The target was an ArsR-type helix-turn-helix domain protein from Actinomycetota, possibly one domain of a longer chain. Its site combined two helices with a neighboring pair of strands, offering a hydrophobic patch bordered by arginines and other polar side chains.

Target sequence: MHALDILGDPVRRRLVEVLAQGPQPAGALVDLVGGEFAISQPAISRHLRLLRENGFADADIDGTRRIYHLRADGLDAAAAYLERLRSPMSQRLDALHTEIARGRSSRRREAAVAEPDHEAAASGIPITPAQEAS

Starting 90-residue minibinder: GMSKKEAKFILDFNLDVGDWFTNKIESLLKEIKESTDKEVVKKNKKLVKKLKKAIKENFKYEEQIVKENGLEFTEEDKKYMKKAKKVLKQ

Here is the predicted structure of the unmutated complex.
Amino acid sequence: MHALDILGDPVRRRLVEVLAQGPQPAGALVDLVGGEFAISQPAISRHLRLLRENGFADADIDGTRRIYHLRADGLDAAAAYLERLRSPMSQRLDALHTEIARGRSSRRREAAVAEPDHEAAASGIPITPAQEAS
Amino acid sequence: GMSKKEAKFILDFNLDVGDWFTNKIESLLKEIKESTDKEVVKKNKKLVKKLKKAIKENFKYEEQIVKENGLEFTEEDKKYMKKAKKVLKQ
């Protein structure tokens, strides 16, 4: 399941936020998140299972009971996906800005000053982004 | 279709919640016994009643998970369950 599909659910986002503040026993998660969203403890456990399976959470034994904690793997996957989309777009905008500046210099014979932005430039490149979101 | 490993994770979470609620009931019963504030006693009694209901529902869910997924309660699980049943009688 895609990391953004996991984080697309508000209950799972809230569980991740709580775990980011520190490790939690199961009851604390139900009290905080179950109370906030008015959902059952079985529903919370199923959300946590999905988080664990996708690298966002895990549990360690602390004495006789488990403590639940954040795992970075799922968050790293989400961040990498978003950076991949941002970085090509950022690089493309930088390249376009350079072409506009070069074109302005060429057309105007502006020998002394490279000034920003020729207004006509941005509309010419349709970008079909990879649709990783549903 | 849940795997045994996934079913075990859900079972463990729900057992831990039941233990959490059991300990909370014990604390609330102590507060009820020690308090002279009628509103605190009334509020805590309502919460104990709600938590007892949640523990009973949790037992049903745990039994279903065990039965449907070919799991067994561990000795540690049984120890917690015994404690919770004792609290339910109070």
């Amino acid at each position: 399941m895609h990391a953004l599909d996991i984080l697309g659910d508000p209950v799972r986002r809230r569980l991740v936020e709580v775990l980011a503040q520190g490790p939690q026993p199961a009851g604390a998660l139900v009290d905080l998140v179950g109370g906030e969203f008015a959902i059952s403890q079985p529903a919370i456990s199923r959300h946590l299972r999905l988080l664990r399976e996708n690298g966002f959470a895990d549990a360690d034994i602390d004495g006789t009971r488990r403590i639940y904690h954040l795992r970075a793997d799922g968050l790293d996957a989400a961040a990498a996906y978003l950076e991949r989309l941002r970085s090509p777009m950022s690089q493309r905008l930088d390249a376009l800005h350079t072409e506009i500046a070069r074109g302005r210099s060429s057309r105007r014979r502006e020998a002394a000053v490279a000034e920003p932005d020729h207004e006509a430039a941005a509309s010419g490149i349709p970008i079909t982004p990879a649709q990783e979101a549903s | 279709g849940m795997s045994k490993k996934e079913a075990k994770f859900i079972l463990d979470f729900n057992l831990d919640v039941g233990d959490w609620f059991t300990n909370k009931i014990e604390s609330l019963l102590k507060e009820i016994k020690e308090s002279t504030d009628k509103e605190v006693v009334k509020k805590n009694k309502k919460l104990v009643k709600k938590l007892k209901k949640a523990i009973k529902e949790n037992f049903k869910y745990e039994e279903q998970i065990v039965k449907e997924n070919g799991l067994e309660f561990t000795e540690e699980d049984k120890k917690y369950m015994k404690k919770a049943k004792k609290v339910l009688k109070q």

All structures and binding changes here were computed by a model that judged predicted interfaces, and none was measured.

The binder's first helix made most of the starting contacts. Its F13 and V17 covered the hydrophobic patch, D12 and D16 paired with target R66, and W20 lay over target P25, G27 and A28. Each candidate was compared with the template, meaning the best design up to that point. Changes always refer to binder residues.

The first candidate, E6Y/F13V, scored far below the starting design, and no reliable pose emerged. Binder E6 had formed a salt bridge with target R49, while F13 had nestled among target A26, V30, I44, S45, L48 and Y68. Valine probably could not fill that pocket, although either change could have contributed.

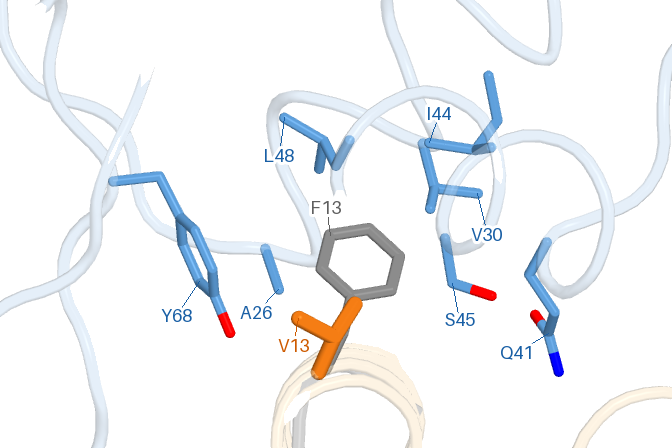
F13V overlaid on the earlier pose near target V30, I44, L48 and Y68, with the old side chain gray, the new one orange and target residues blue. Each close-up shows one of several predicted models, with close polar atoms joined by dashes; a bond that most other predictions lack is treated as absent in the text.

L15P/F21W was predicted to destabilize the complex severely, leaving its geometry uncertain. Binder L15 had no consistent partner, and F21 only grazed target V30, D31 and Q41. Proline lacks a backbone NH and may have disrupted the main binding helix, but the bulkier tryptophan could not be excluded as a cause.

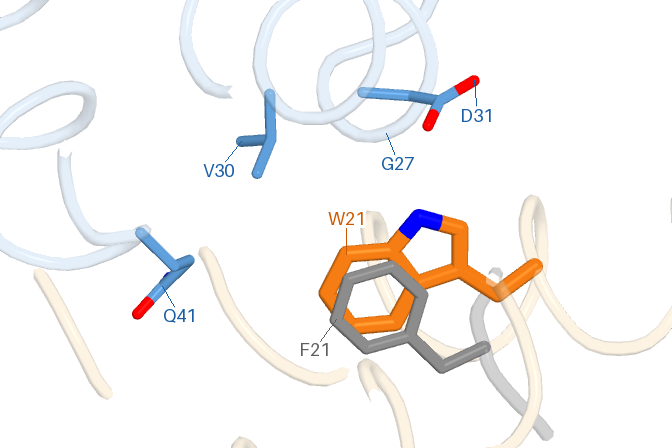
F21W beside target G27, V30, D31 and Q41.

With N14T/W20Q, predicted binding was greatly reduced and the model could not place the binder confidently. N14 had hydrogen-bonded to target S45, and W20 had combined its ring packing with a hydrogen bond to target D31. A shorter side chain at 14 and loss of the ring at 20 were both plausible costs.

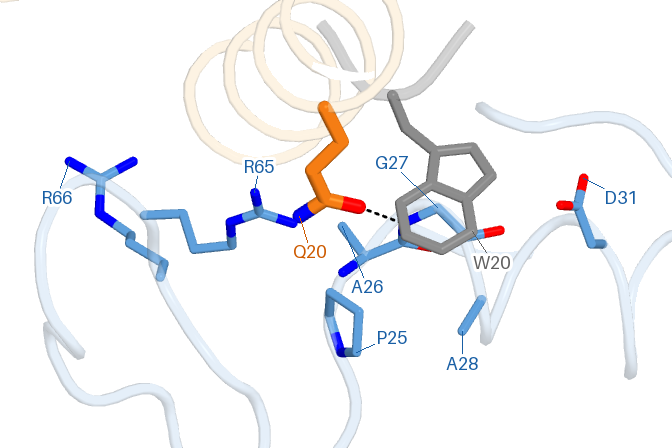
W20Q near target P25, G27, A28 and D31.

E6S scored above the starting design and became the template. The glutamate's salt bridge to target R49 had come with an uncomfortable proximity to target E53. Serine still touched R49 and hydrogen-bonded to E53, suggesting that removing the repulsion was worth more than the lost ion pair.

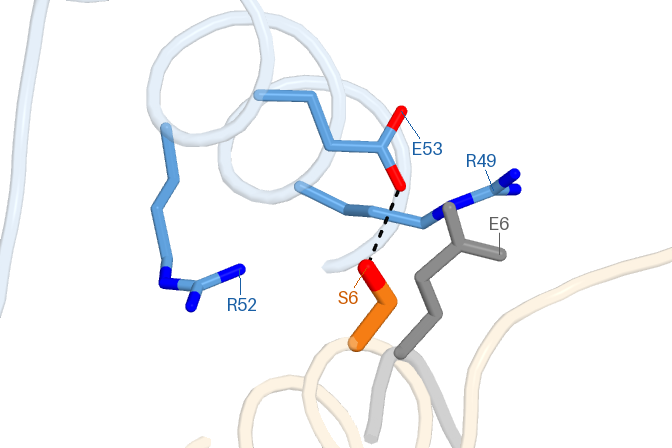
E6S beside target R49, R52 and E53.

Predicted binding was improved by W20Y/F21K, and both changes were carried forward. Tyrosine covered less of the target than tryptophan had, but stayed against G27 and kept a hydrogen bond to D31. Lysine replaced a marginal phenylalanine contact with a hydrogen bond to target Q41. Both seemed suited to this polar rim, though their contributions could not be separated.

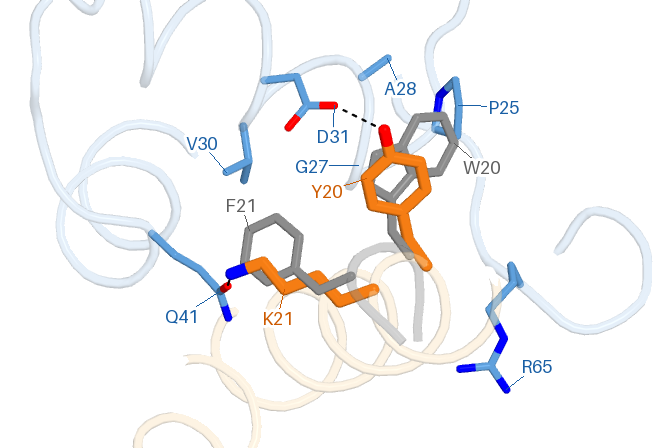
W20Y/F21K with target G27, D31 and Q41.

L15R/Y20L scored well below the template. Leucine at 20 only brushed target G27 and could not hydrogen-bond to D31, while the new arginine put positive charge near target R66. Binder D16 also lost some of its contacts with target R65 and R66. Charge repulsion, the missing ring or both may have been responsible.

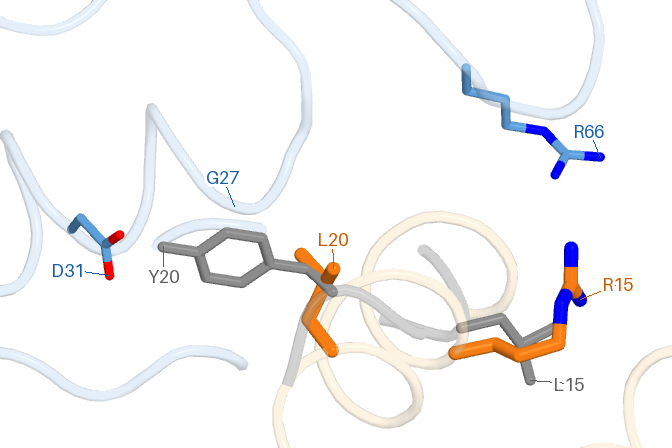
L15R/Y20L near target G27, D31 and R66.

F9Y was predicted to stabilize the complex and joined the template. The phenylalanine had touched target L48, R49, R52 and Y68, whereas tyrosine kept the two arginines and exchanged the others for E53. Its hydroxyl presumably made the ring more comfortable among charged residues. Small shifts elsewhere may also have helped: binder F13 reached target L29, V17 reached G27, and binder K5 was no longer close to the like charge of R52.

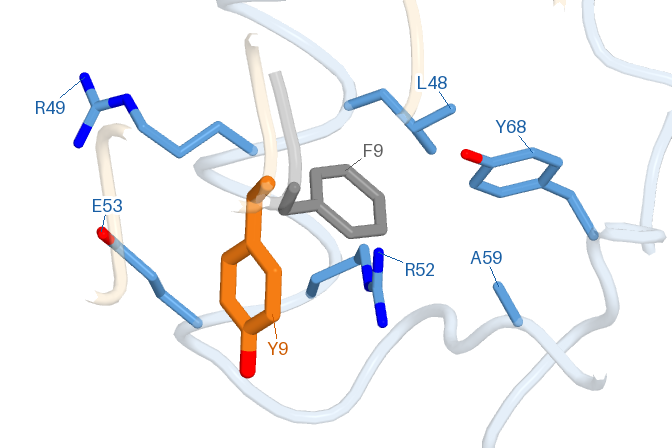
F9Y among target L48, R49, R52, E53 and Y68.

D16E sharply reduced predicted binding and gave no trustworthy pose. The aspartate had rested against target R66 and Y68, making a salt bridge to the former and a hydrogen bond to the latter. Because glutamate kept the charge, its extra methylene probably misplaced the carboxylate.

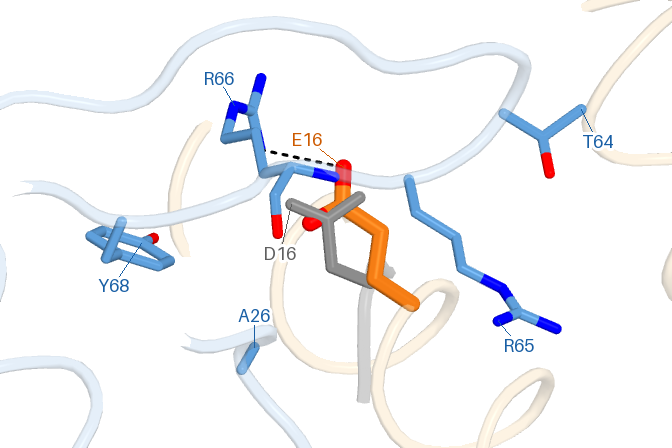
D16E beside target R65, R66 and Y68.

D12Q/F13L also fell far below the template, without a well-defined complex. Glutamine removed the charge that binder D12 had paired with target R66, and leucine replaced the flat ring in the pocket with a smaller, branched group. Either loss could have mattered.

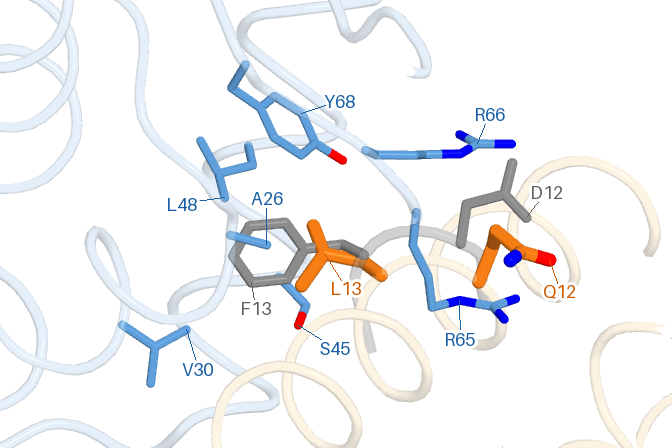
D12Q/F13L near target V30, L48, R66 and Y68.

N14S/K21S was predicted to be strongly destabilizing. Binder N14 had bridged target Q41 and S45, but serine bonded only to Q41. At 21, serine lost lysine's hydrogen bond to Q41 and found no other partner. A salt bridge from binder K24 to target D31 appeared, yet it apparently did not compensate for the thinner polar network.

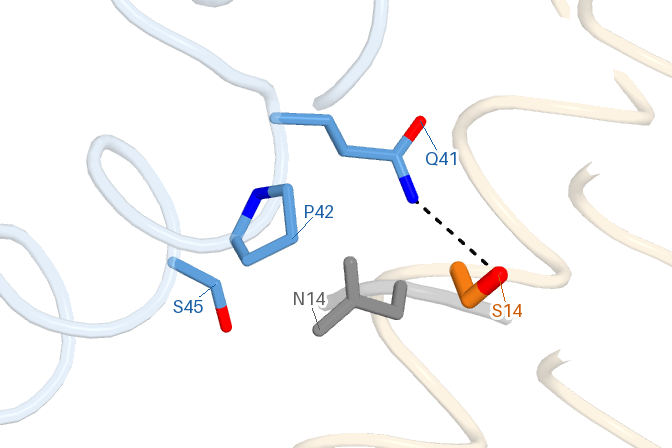
N14S beside target Q41, P42 and S45.

For Y20W/E76R, predicted binding was much reduced. Tryptophan packed against target P25, G27, A28 and D31 but lacked tyrosine's hydrogen bond to D31. On the binder's third helix, R76 turned a glancing contact with target T64 into packing and a hydrogen bond to its backbone. Binder S6 meanwhile lost its bond to target E53. With gains and losses mixed, the contacts did not clearly explain so large a drop.

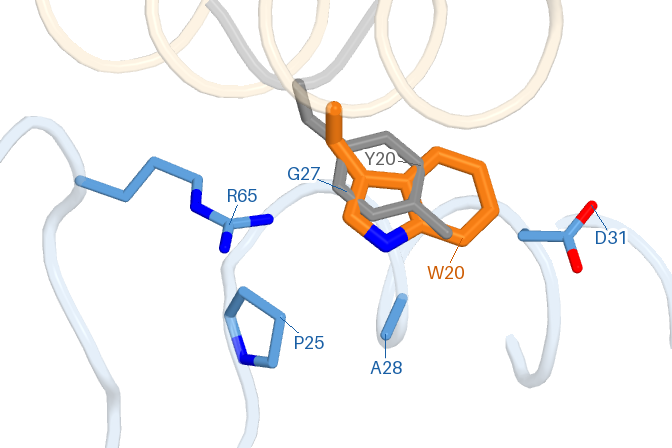
Y20W near target P25, G27, A28 and D31.

V17N scored far below the template, and its binding mode was unresolved. Valine had fitted against target A26, G27, V30 and Q41. An amide on this largely nonpolar surface would likely shed water without finding good replacement partners.

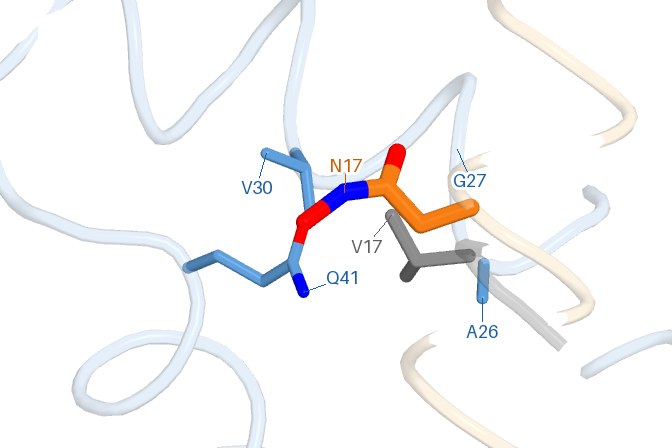
V17N among target A26, G27, V30 and Q41.

A large predicted destabilization followed V17S/Y20T, again with no dependable pose. The template's valine and tyrosine had together covered the target from P25 to D31. Two small hydroxyl side chains probably left that stretch underpacked, though neither was tested alone.

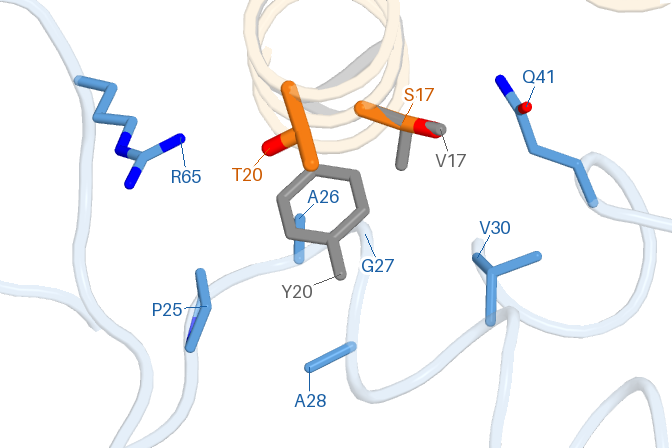
V17S/Y20T overlaid on the earlier pose near target P25, G27, V30 and Q41.

Y61V, on the binder's second helix, markedly reduced predicted binding. Tyrosine had leaned on target P42, a common pairing of aromatic ring and proline, and valine made no lasting target contact. Binder S6 and Y9 also lost touch with target E53, so Y61 may have helped set the angle of the whole binder.

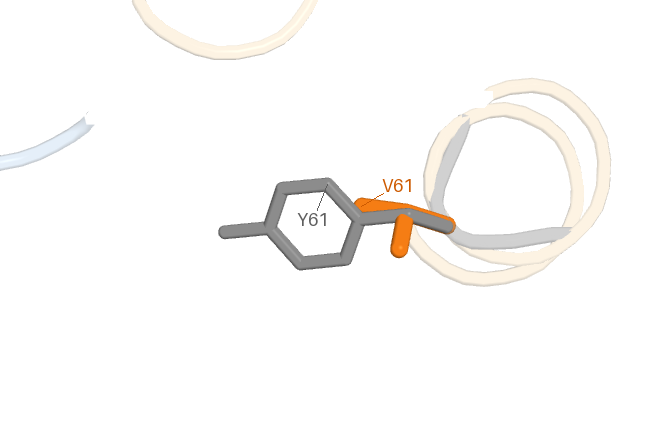
Y61V, with the old binder overlaid on the new pose and no target residue close enough to draw.

V17I scored far below the template despite adding only one carbon. Isoleucine retained target A26, V30 and Q41 but lost G27, and binder S6 and Y9 again parted from target E53. The extra bulk may have nudged the helix out of position, which suggested that size mattered here as well as hydrophobicity.

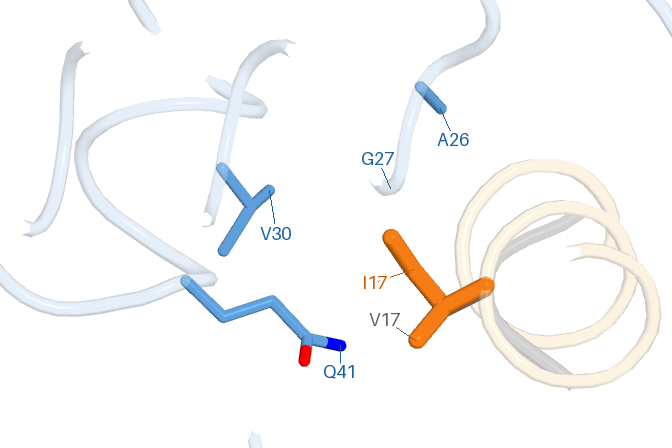
V17I near target A26, G27, V30 and Q41, with the old binder overlaid on the new pose.

Predicted binding dropped steeply with F13S/N58Q, for which no convincing pose was found. Serine removed the ring from the hydrophobic pocket, and glutamine lengthened a second-helix side chain that had hydrogen-bonded to target Q41. The emptied pocket seemed the likelier cause, but the pairing left that unproven.

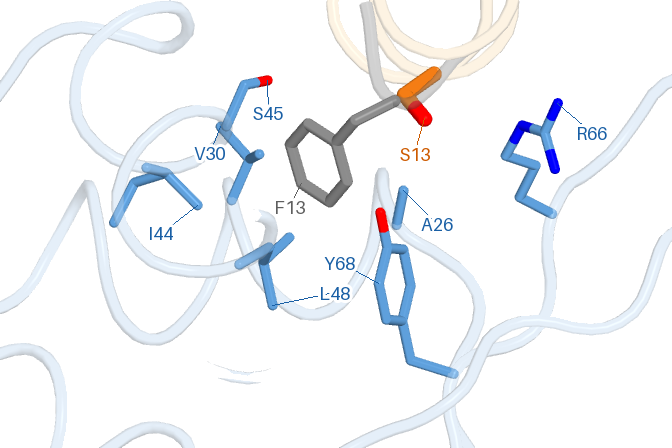
F13S among target A26, V30, I44, L48 and Y68.

F13Y was predicted to destabilize the complex substantially. Tyrosine hydrogen-bonded to the target backbone at Q41 and S45 and still touched A26, but gave up phenylalanine's packing with L29, V30, I44, L48 and Y68. The hydroxyl apparently kept the ring from settling into the pocket. The same substitution that had helped at the charged edge, at position 9, was costly here.

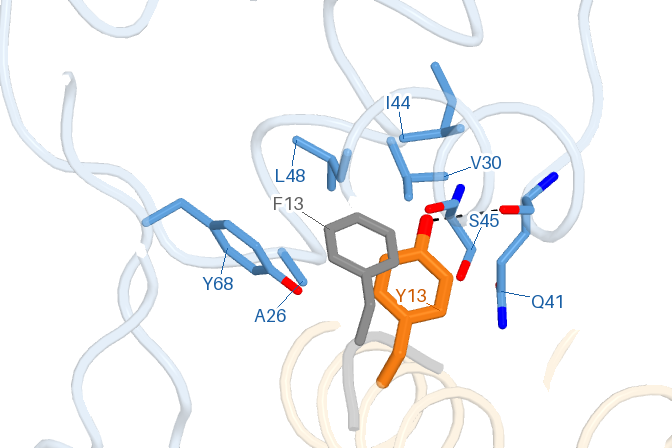
F13Y with target A26, V30, Q41, S45 and L48.

V17Q scored far below the template and produced no credible pose. A longer, polar side chain had replaced valine against target A26, G27, V30 and Q41, presumably mismatching both the space and its chemistry.

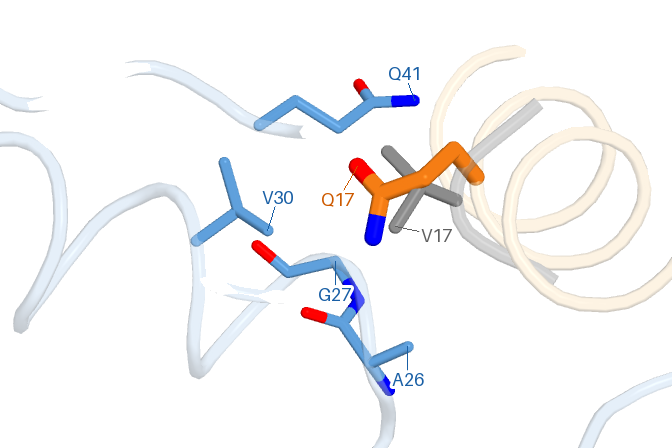
V17Q beside target A26, G27, V30 and Q41.

The best design overall was therefore E6S/F9Y/W20Y/F21K. It scored far above the starting design and had a confidently predicted interface.

Final sequence: GMSKKSAKYILDFNLDVGDYKTNKIESLLKEIKESTDKEVVKKNKKLVKKLKKAIKENFKYEEQIVKENGLEFTEEDKKYMKKAKKVLKQ

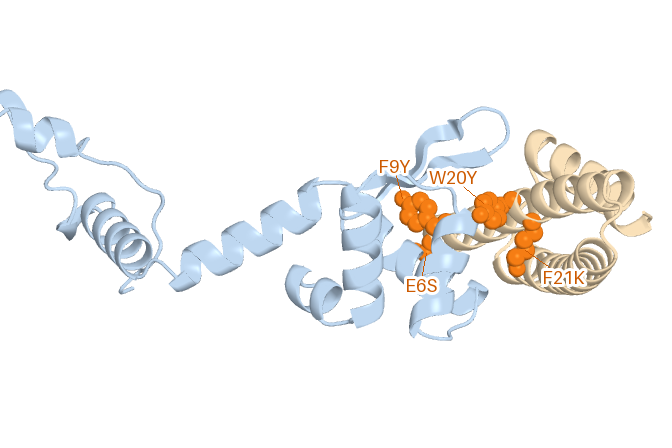
The final complex, with the target pale blue, the binder pale orange and side chains that differ from the start shown as orange spheres.

For this target, the predictions favored a closely fitted hydrophobic center: binder F13 in the pocket lined by target V30, I44, L48 and Y68, and a compact V17 against A26, G27 and V30. A short acid at binder 16 suited target R66 and Y68, with D12 also pairing with R66. At one end of the helix, a small neutral S6 and a polar aromatic Y9 suited target R49, R52 and E53. At the other, Y20 and K21 were favored as a pair, bonding to target D31 and Q41. Binder N14 and N58 added hydrogen bonds to Q41, and the ring of Y61 on target P42 was worth keeping.

The predictions argued against a hydroxyl on the ring at 13, larger or polar residues at 17, a longer acid at 16, a small residue at 61 and an acid facing target E53. More tentatively, since the evidence came from paired changes, they disfavored shrinking 13 or 14, losing the ring at 20, placing proline within the binding helix and bringing positive charge near target R66.